# An antibody Fv against a Roseburia protein

The target is a large polyvalent protein-associated domain-containing protein from Roseburia, possibly just one domain of it.

Target sequence: MSNNFIDEVCDNMHGIEYKYDLLARMDQDCKYYLQHPHEKHLWAGNVEEHIEDMKKIYNSFPDEGKPEWLSMEEIETYEKEMKALTKKLTPEKENKTAVKKKLEQKGPKI

Starting Fv, heavy and light chains: VH: EVQLQQSGAELVRPGALVKLSCKASGFTITDQVIHWVKQRPEQGLEWIGWIDADPDVAIYDPRFRGKASITADTSSNTAYLQLSSLTSEDAAVYYCATGDDTDPFALAYWGQGTTLTVSA VL: DIQMTQSPSSLFASLGGKVTITCKASQDINDDVAWFQHKPGKGPRLLIHYADDLQPGIPSRFSGSGSGRDYSFSISNLEPEDIATYYCLQGFAYYTFGGGTKLEIK

Computed backbone of the complex, before any changes:
Amino acid sequence: MSNNFIDEVCDNMHGIEYKYDLLARMDQDCKYYLQHPHEKHLWAGNVEEHIEDMKKIYNSFPDEGKPEWLSMEEIETYEKEMKALTKKLTPEKENKTAVKKKLEQKGPKI
Amino acid sequence: EVQLQQSGAELVRPGALVKLSCKASGFTITDQVIHWVKQRPEQGLEWIGWIDADPDVAIYDPRFRGKASITADTSSNTAYLQLSSLTSEDAAVYYCATGDDTDPFALAYWGQGTTLTVSA
Amino acid sequence: DIQMTQSPSSLFASLGGKVTITCKASQDINDDVAWFQHKPGKGPRLLIHYADDLQPGIPSRFSGSGSGRDYSFSISNLEPEDIATYYCLQGFAYYTFGGGTKLEIK
Repeated sequence: MSNNFIDEVCDNMHGIEYKYDLLARMDQDCKYYLQHPHEKHLWAGNVEEHIEDMKKIYNSFPDEGKPEWLSMEEIETYEKEMKALTKKLTPEKENKTAVKKKLEQKGPKI
Repeated sequence: EVQLQQSGAELVRPGALVKLSCKASGFTITDQVIHWVKQRPEQGLEWIGWIDADPDVAIYDPRFRGKASITADTSSNTAYLQLSSLTSEDAAVYYCATGDDTDPFALAYWGQGTTLTVSA
Repeated sequence: DIQMTQSPSSLFASLGGKVTITCKASQDINDDVAWFQHKPGKGPRLLIHYADDLQPGIPSRFSGSGSGRDYSFSISNLEPEDIATYYCLQGFAYYTFGGGTKLEIK
């Protein structure tokens, strides 16, 4: 079944400002996922639903209302790259425990 | 180490404008969001908003729209909170906070707080 | 706007005892709940993230649980250092702190 909350967002039931705000959150989630691929912290909880929800929200804006800072091309790029990382993490036994990767390296200082 | 260093205490007049700063070290502010949080003894903690310095988007709790303006300067790795039309209700301690390496939206690391006093 | 109803607003407890604090959200928030300890003169300290994930360096006597709208936070084997105000926070839709719980220890 579809996500009732996302339908409410797309129908502006939480206000137009929230629609922009959620999309901005989800955009930053994608940028972070590409550096630290852990699905738990994606707003939607997994790559497939996250991208599907982003597209749904993005497409719910009229053309003149679409955010200047995000394009469908960028969302499609996220989809391709994030799905490729998901395949690397799960199909081989290399990522047997794919719960958290926060300590794989000392990126930003902890 | 991740650290957030906030500007010093401010004493301002009603109706004035103030700009508080939050300098980040140990990470680049384009990699994580910076949150701002207001603390008054009787009100507890209130989330004001956060900023994503790339693509330079600030998000606010509806109660702070028109009161607060959050900006970032990537060259100095610093976020700012501007408060306008100050009243006694704005007197508070203001904190900035940021995420960690597992969740950029968490409030894992906090600044020391900046006390704002509004004299009447 | 998501409301977070935190209970109780204050607690008295004995050293070595256990306390439980609850937060109820006005809608499902998909476990996006954090718990903070706040002492005067310092910034809040994140204890628990995503309902039950204990932050690094936080003693195991702190714990969290819950799902949907109903979340709980517990401290066992209470120590004098645990005197503080505790807050829940939802991050599912914007961010909303609970009203806080002031813990006093005898």

Numbering runs sequentially along each chain, without an antibody scheme. The site centres on a helical stretch of the target bearing Glu17, Tyr18, Asp21, Arg25, Gln28 and Tyr32, together with Phe5 and the Lys40 to Trp43 segment. Structures and binding verdicts alike are predictions, with no experiment behind them. Each mutant is compared with its parent, the best design so far.

## The light-chain loops and CDR-H3

Is heavy G26L/light D53N harmful or helpful to the complex? Heavy Gly26 has no steady target contact, while light Asp53 forms a salt bridge with target Lys40.

Very harmful, by prediction. No reliable pose emerges. Removing the charge that pairs with the lysine may be responsible, though replacing glycine could also strain CDR-H1.

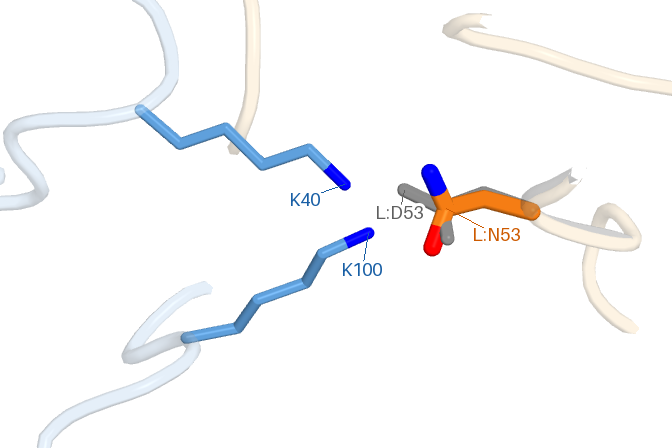
Light D53N overlaid on the parent's pose near target Lys40 and Lys100, with the old side chain gray, the new one orange and target residues blue. Dashes in these pictures mark polar contacts in a single prediction; the text counts only contacts that most of the models share.

Does heavy V57M/light Y94A cost us any binding? Heavy Val57 grazes target Ala24. Light Tyr94 rests against target Tyr18 and Asp21 and hydrogen-bonds to the latter.

Yes, predicted binding falls, and the Fv's placement becomes uncertain. Alanine has neither ring nor hydroxyl, making it the likelier cause.

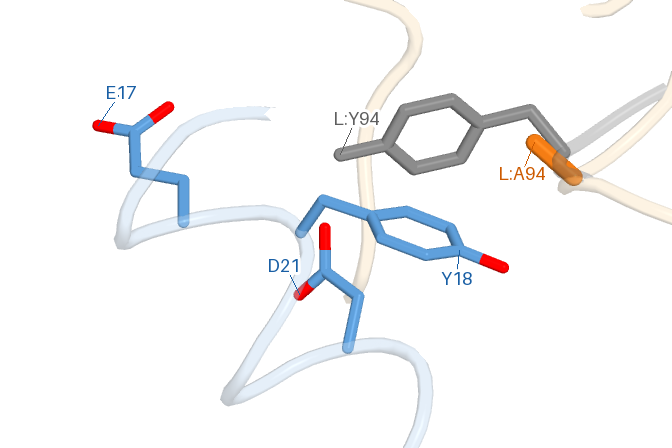
Light Y94A on the parent's pose, with target Glu17, Tyr18 and Asp21.

Does heavy D101L/D103E lose or gain affinity? Heavy Asp101 makes a backbone hydrogen bond to target Tyr32, and heavy Asp103 lies against target His41.

Neither: predicted affinity is about the same. In a shifted pose, heavy Leu101 brushes target Tyr32 and His36, while heavy Glu103 keeps the histidine contact. Neither aspartate seems indispensable, but the parent stays.

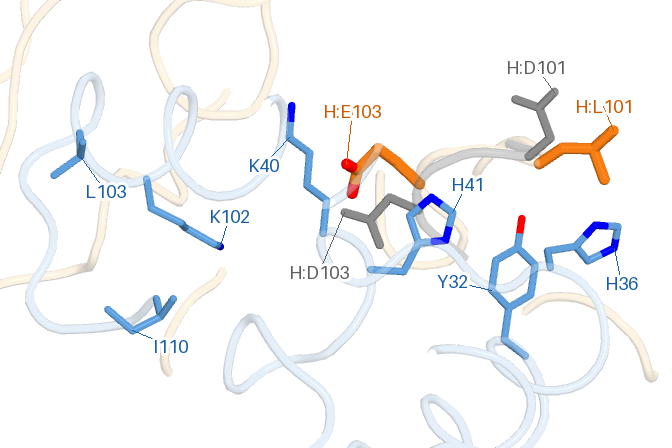
Heavy D101L/D103E with target residues including Tyr32, His36, Lys40 and His41.

Does heavy D101L/light Y94L help or harm? This alters the aspartate whose backbone bonds to target Tyr32 and the tyrosine facing target Tyr18 and Asp21.

It greatly harms the modelled complex, leaving no dependable pose. Since heavy D101L is tolerated in the previous mutant, suspicion falls on light Leu94, whose side chain cannot hydrogen-bond.

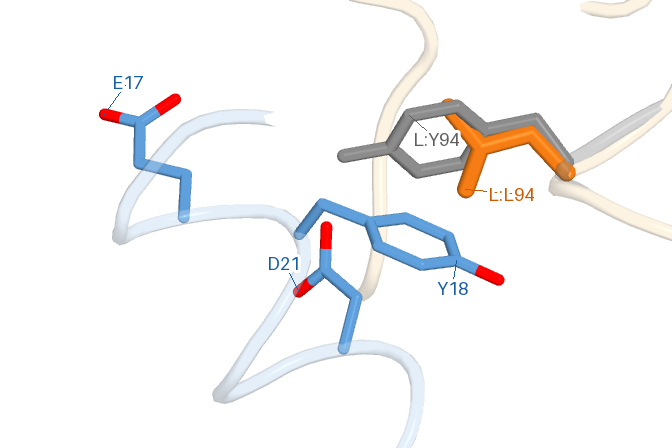
Light Y94L on the parent's pose, beside target Glu17, Tyr18 and Asp21.

Is there a cost to heavy T102V/light Y94A? Heavy Thr102 hydrogen-bonds through its backbone to target Tyr32 and His41, and light Tyr94 meets target Tyr18 and Asp21.

Yes, a large loss of binding is predicted, with the pose unresolved. Valine resembles threonine in shape and keeps its backbone groups, so the missing tyrosine is the simpler explanation, although both mutations may contribute.

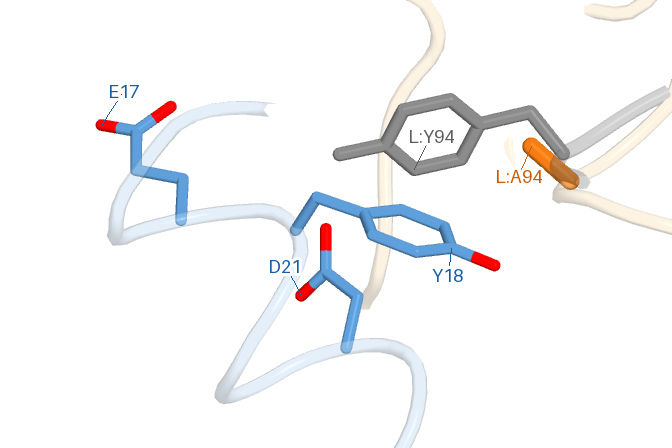
Light Y94A overlaid on the parent, near target Glu17, Tyr18 and Asp21.

## The aromatic residues of CDR-L3

Does affinity rise or fall with heavy D103E/light F92L? Heavy Asp103 contacts target His41. Light Phe92 nestles against target Phe5 and Trp43, with a backbone hydrogen bond to the tryptophan.

Predicted affinity falls sharply, and no convincing pose remains. Heavy D103E is tolerated alongside heavy D101L, suggesting that leucine poorly replaces a flat ring against two aromatic partners.

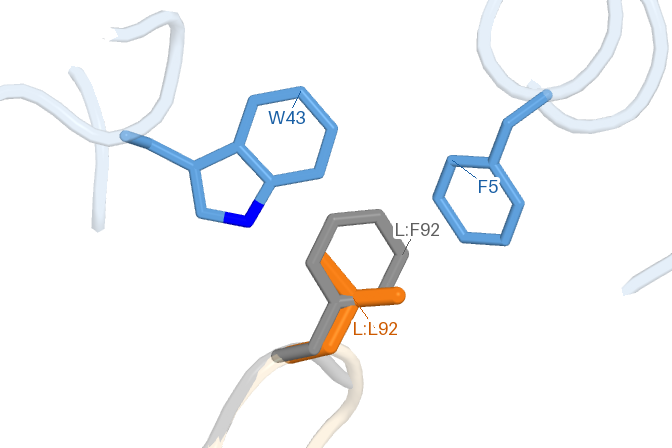
Light F92L on the parent's pose, with target Phe5 and Trp43.

Is heavy D54S/light Y94H helpful or harmful? Heavy Asp54 only skims target Gln28 and Lys31, whereas light Tyr94 bonds to target Asp21.

Strongly harmful in the prediction, with no trustworthy pose. Histidine is aromatic and polar, but may be too short to reach where the tyrosine's hydroxyl does.

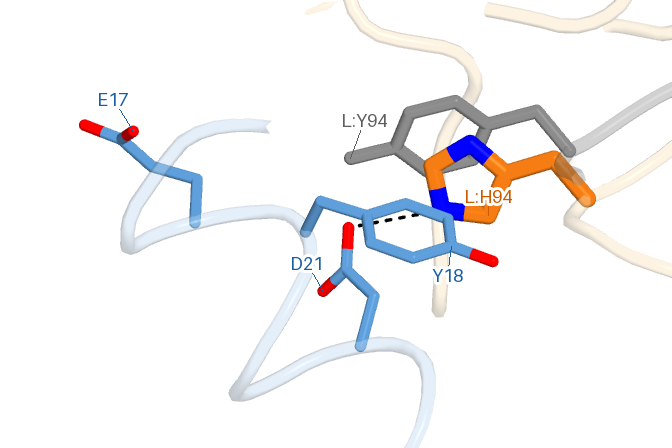
Light Y94H with target Glu17, Tyr18 and Asp21.

Do we give up any binding with heavy I59H/light F92V? Heavy Ile59 leans on target Asp21, and light Phe92 on target Phe5 and Trp43.

Yes, computed binding drops steeply, and the new contacts cannot be assigned. Valine probably covers too little of the aromatic patch, though the histidine may add to the loss.

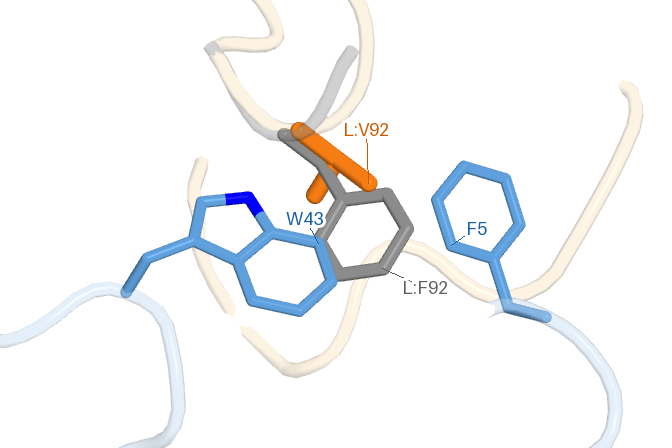
Light F92V on the parent's pose, beside target Phe5 and Trp43.

Does heavy D103N/light Y94K gain or lose affinity? The aspartate touches target His41, and the tyrosine target Tyr18 and Asp21.

It is predicted to lose a great deal. Lysine might in principle pair with target Asp21, yet no settled pose appears. Opposite charge seems a poor substitute for the ring's fit.

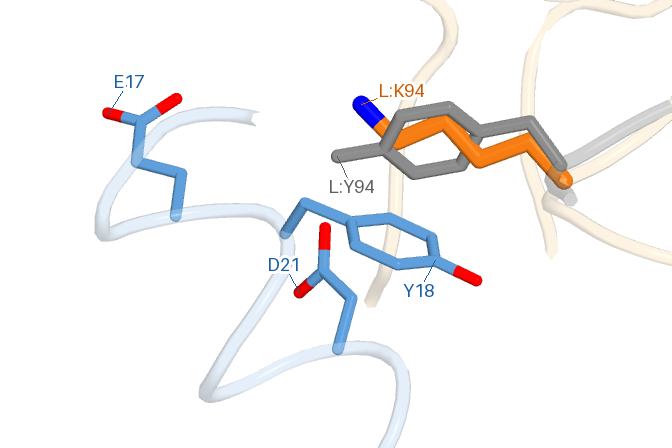
Light Y94K on the parent's pose, near target Glu17, Tyr18 and Asp21.

Does heavy D100G/light F92Y harm or help? Heavy Asp100 has marginal contact with target Tyr32, and light Phe92 sits against target Phe5 and Trp43.

It harms the predicted complex and leaves the pose in doubt. The added hydroxyl may fit badly, or glycine may loosen CDR-H3. The starting design remains the parent.

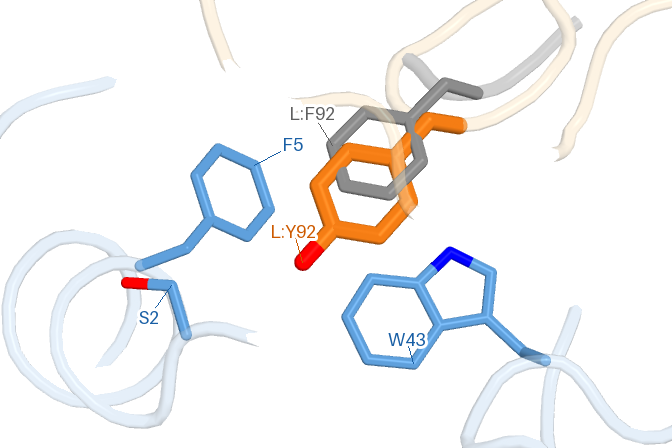
Light F92Y with target Ser2, Phe5 and Trp43.

## The heavy-chain loops and the light-chain tyrosines

Does heavy V57K/D103N cost us anything? Heavy Val57 scarcely reaches target Ala24, and heavy Asp103 rests on target His41.

No, it gains greatly in predicted binding and becomes the parent. The pose shifts, with heavy Lys57 lying against target Ala24 and Trp69 and heavy Asn103 still on the histidine. Lysine's reach and a less negative binder may suit this acid-rich site, but neither mutation is tested alone.

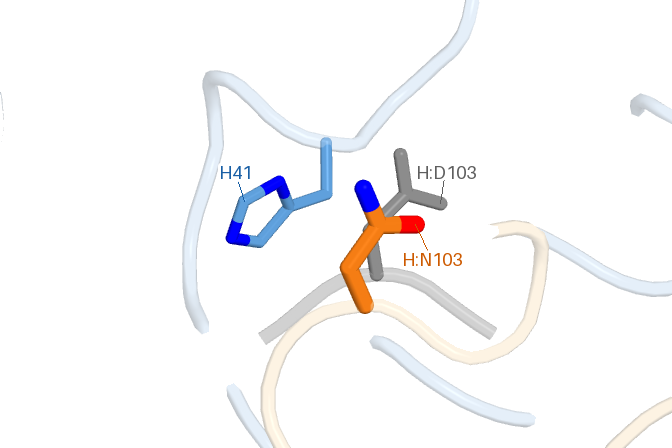
Heavy D103N with target His41.

Which way does light Y50H move affinity? Light Tyr50, in CDR-L2, contacts target Lys40 and His41 and hydrogen-bonds to the latter.

Predicted affinity hardly moves, and the parent is kept. Light His50 retains only the lysine contact, so the bond to target His41 appears dispensable.

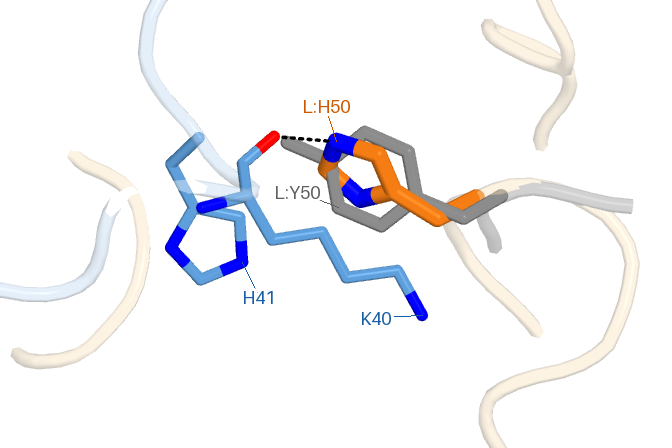
Light Y50H with target Lys40 and His41.

Is heavy V33N/light Y94F harmful or helpful? Heavy Val33 has no consistent contact, while light Tyr94 engages target Tyr18 and Asp21.

Severely harmful, as modelled, with no clear pose. Phenylalanine lacks only the hydroxyl, hinting that the bond to target Asp21 matters, although a polar asparagine could also disturb CDR-H1.

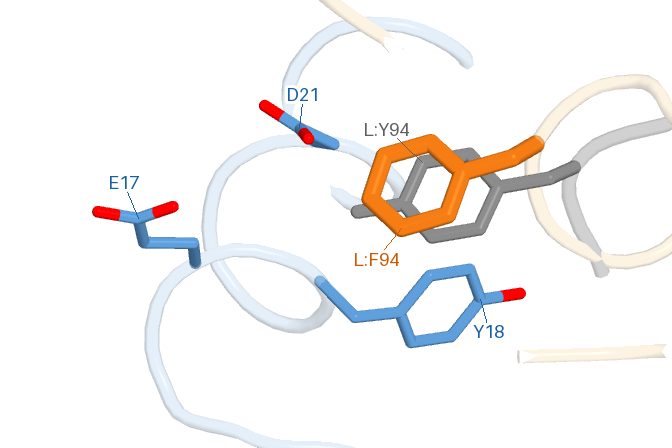
Light Y94F with target Glu17, Tyr18 and Asp21.

Is there a price for heavy P104S? This CDR-H3 proline presses against target Tyr32.

No, predicted binding improves, and the mutation is carried forward. Serine keeps that contact as the pose shifts. Heavy Val33 now meets target Gln28, heavy Trp50 reaches target Ala24, and heavy Asp52 forms a salt bridge with target Lys31, while light Tyr50 loses its bond to target His41. Freeing the backbone from proline's ring may let the heavy chain settle more snugly.

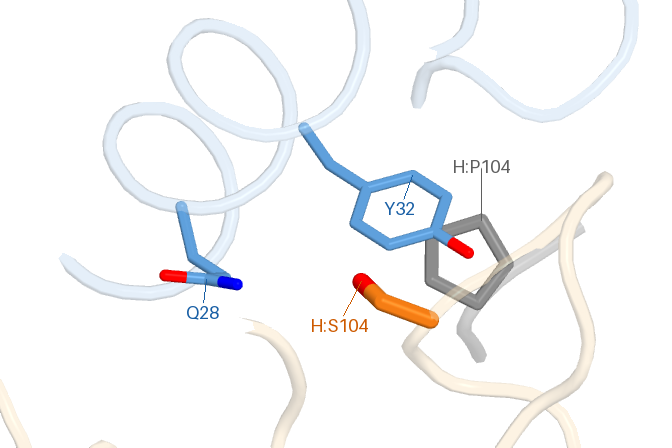
Heavy P104S with target Gln28 and Tyr32.

## CDR-H2 and the light-chain loops

Does heavy P55K lose or gain affinity? Heavy Pro55 makes glancing contact with target Lys31 and Trp69.

Neither, by prediction, so the parent stays. Heavy Lys55 forms salt bridges with target Asp27 and Glu74, lies on target Trp69 and bonds to its backbone. Heavy Asp54 trades a backbone hydrogen bond to target Lys31 for a salt bridge. However, heavy Asp52 now sits near target Asp27, and their repulsion, plus the cost of stripping water from charges, may offset the gains.

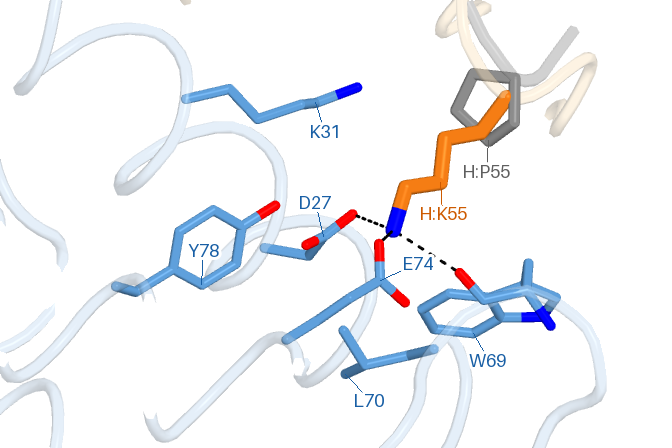
Heavy P55K with target residues including Asp27, Lys31, Trp69 and Glu74.

Does heavy D52Q/light Y94L help or harm? Heavy Asp52 pairs with target Lys31, and light Tyr94 with target Tyr18 and Asp21.

It does major harm to predicted binding. Heavy Gln52 gives up the salt bridge to touch and hydrogen-bond with target Gln28. Light Leu94 keeps only its packing against target Asp21, and heavy Phe105 loses contact with target Asp29. Losing the tyrosine again looks costly, though the broken salt bridge may share the blame.

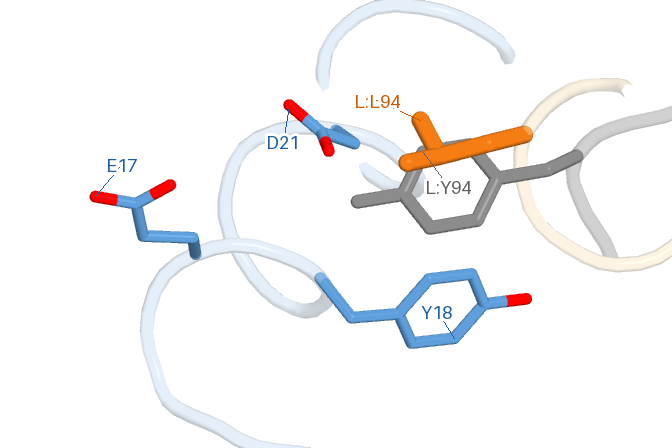
Light Y94L with target Glu17, Tyr18 and Asp21.

Does heavy P55K/light D32F cost any binding? The proline skims target Lys31 and Trp69, and light Asp32, in CDR-L1, has no stable contact.

No, predicted binding increases, and both mutations are kept. In a shifted pose, light Phe32 meets target Trp43, and heavy Lys55 repeats its contacts with target Asp27, Trp69 and Glu74. Heavy Asp52 gains a hydrogen bond to target Gln28, while heavy Asp101 loses a backbone bond to target His36 and heavy Phe105 leaves target Arg25. Because heavy P55K alone is neutral, the new aromatic contact probably makes the difference, perhaps in concert with the lysine.

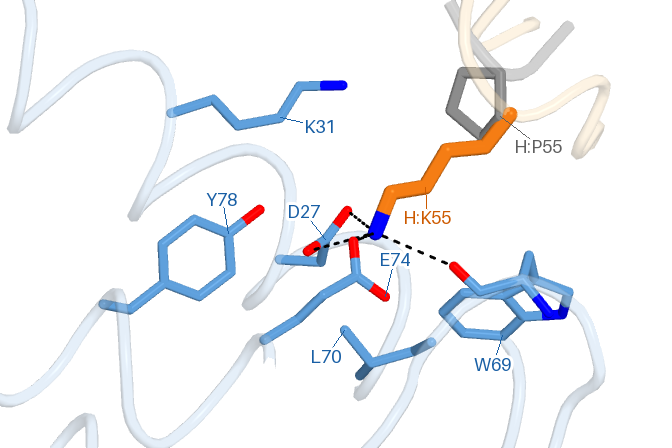
Heavy P55K among target Asp27, Lys31, Trp69, Leu70, Glu74 and Tyr78.

## The whole interface

The best design carries heavy P55K/V57K/D103N/P104S and light D32F. Its interface is confidently modelled, and it is predicted to bind far better than the starting Fv.

Its sequence: VH: EVQLQQSGAELVRPGALVKLSCKASGFTITDQVIHWVKQRPEQGLEWIGWIDADKDKAIYDPRFRGKASITADTSSNTAYLQLSSLTSEDAAVYYCATGDDTNSFALAYWGQGTTLTVSA VL: DIQMTQSPSSLFASLGGKVTITCKASQDINDFVAWFQHKPGKGPRLLIHYADDLQPGIPSRFSGSGSGRDYSFSISNLEPEDIATYYCLQGFAYYTFGGGTKLEIK

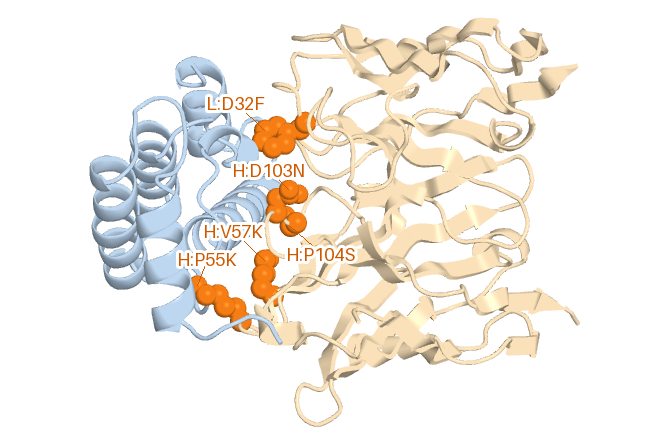
The final complex, with the target pale blue, the binder pale orange and side chains that differ from the start as orange spheres.

The predictions favor an aromatic light-chain surface: Tyr94 to meet target Tyr18 and hydrogen-bond to target Asp21, Phe92 against target Phe5 and Trp43, and Phe32 on the same tryptophan. In heavy CDR-H2 they favor complementary charges. Heavy Lys57 lies on target Ala24 and Trp69 and, in the final model, joins heavy Arg65 in pairing with target Asp21, while heavy Asp52 and Asp54 pair with target Lys31. Heavy Lys55 fits target Asp27 and Glu74 but brings no clear gain alone. In CDR-H3, serine is preferred to proline at heavy 104, and heavy 103 accepts several polar side chains against target His41.

Above all, the predictions argue against replacing light Tyr94 or Phe92. Every mutant that does so fares worse, even with a close aromatic relative, although each also carries a second mutation. On thinner evidence, they favor keeping light Asp53 opposite target Lys40.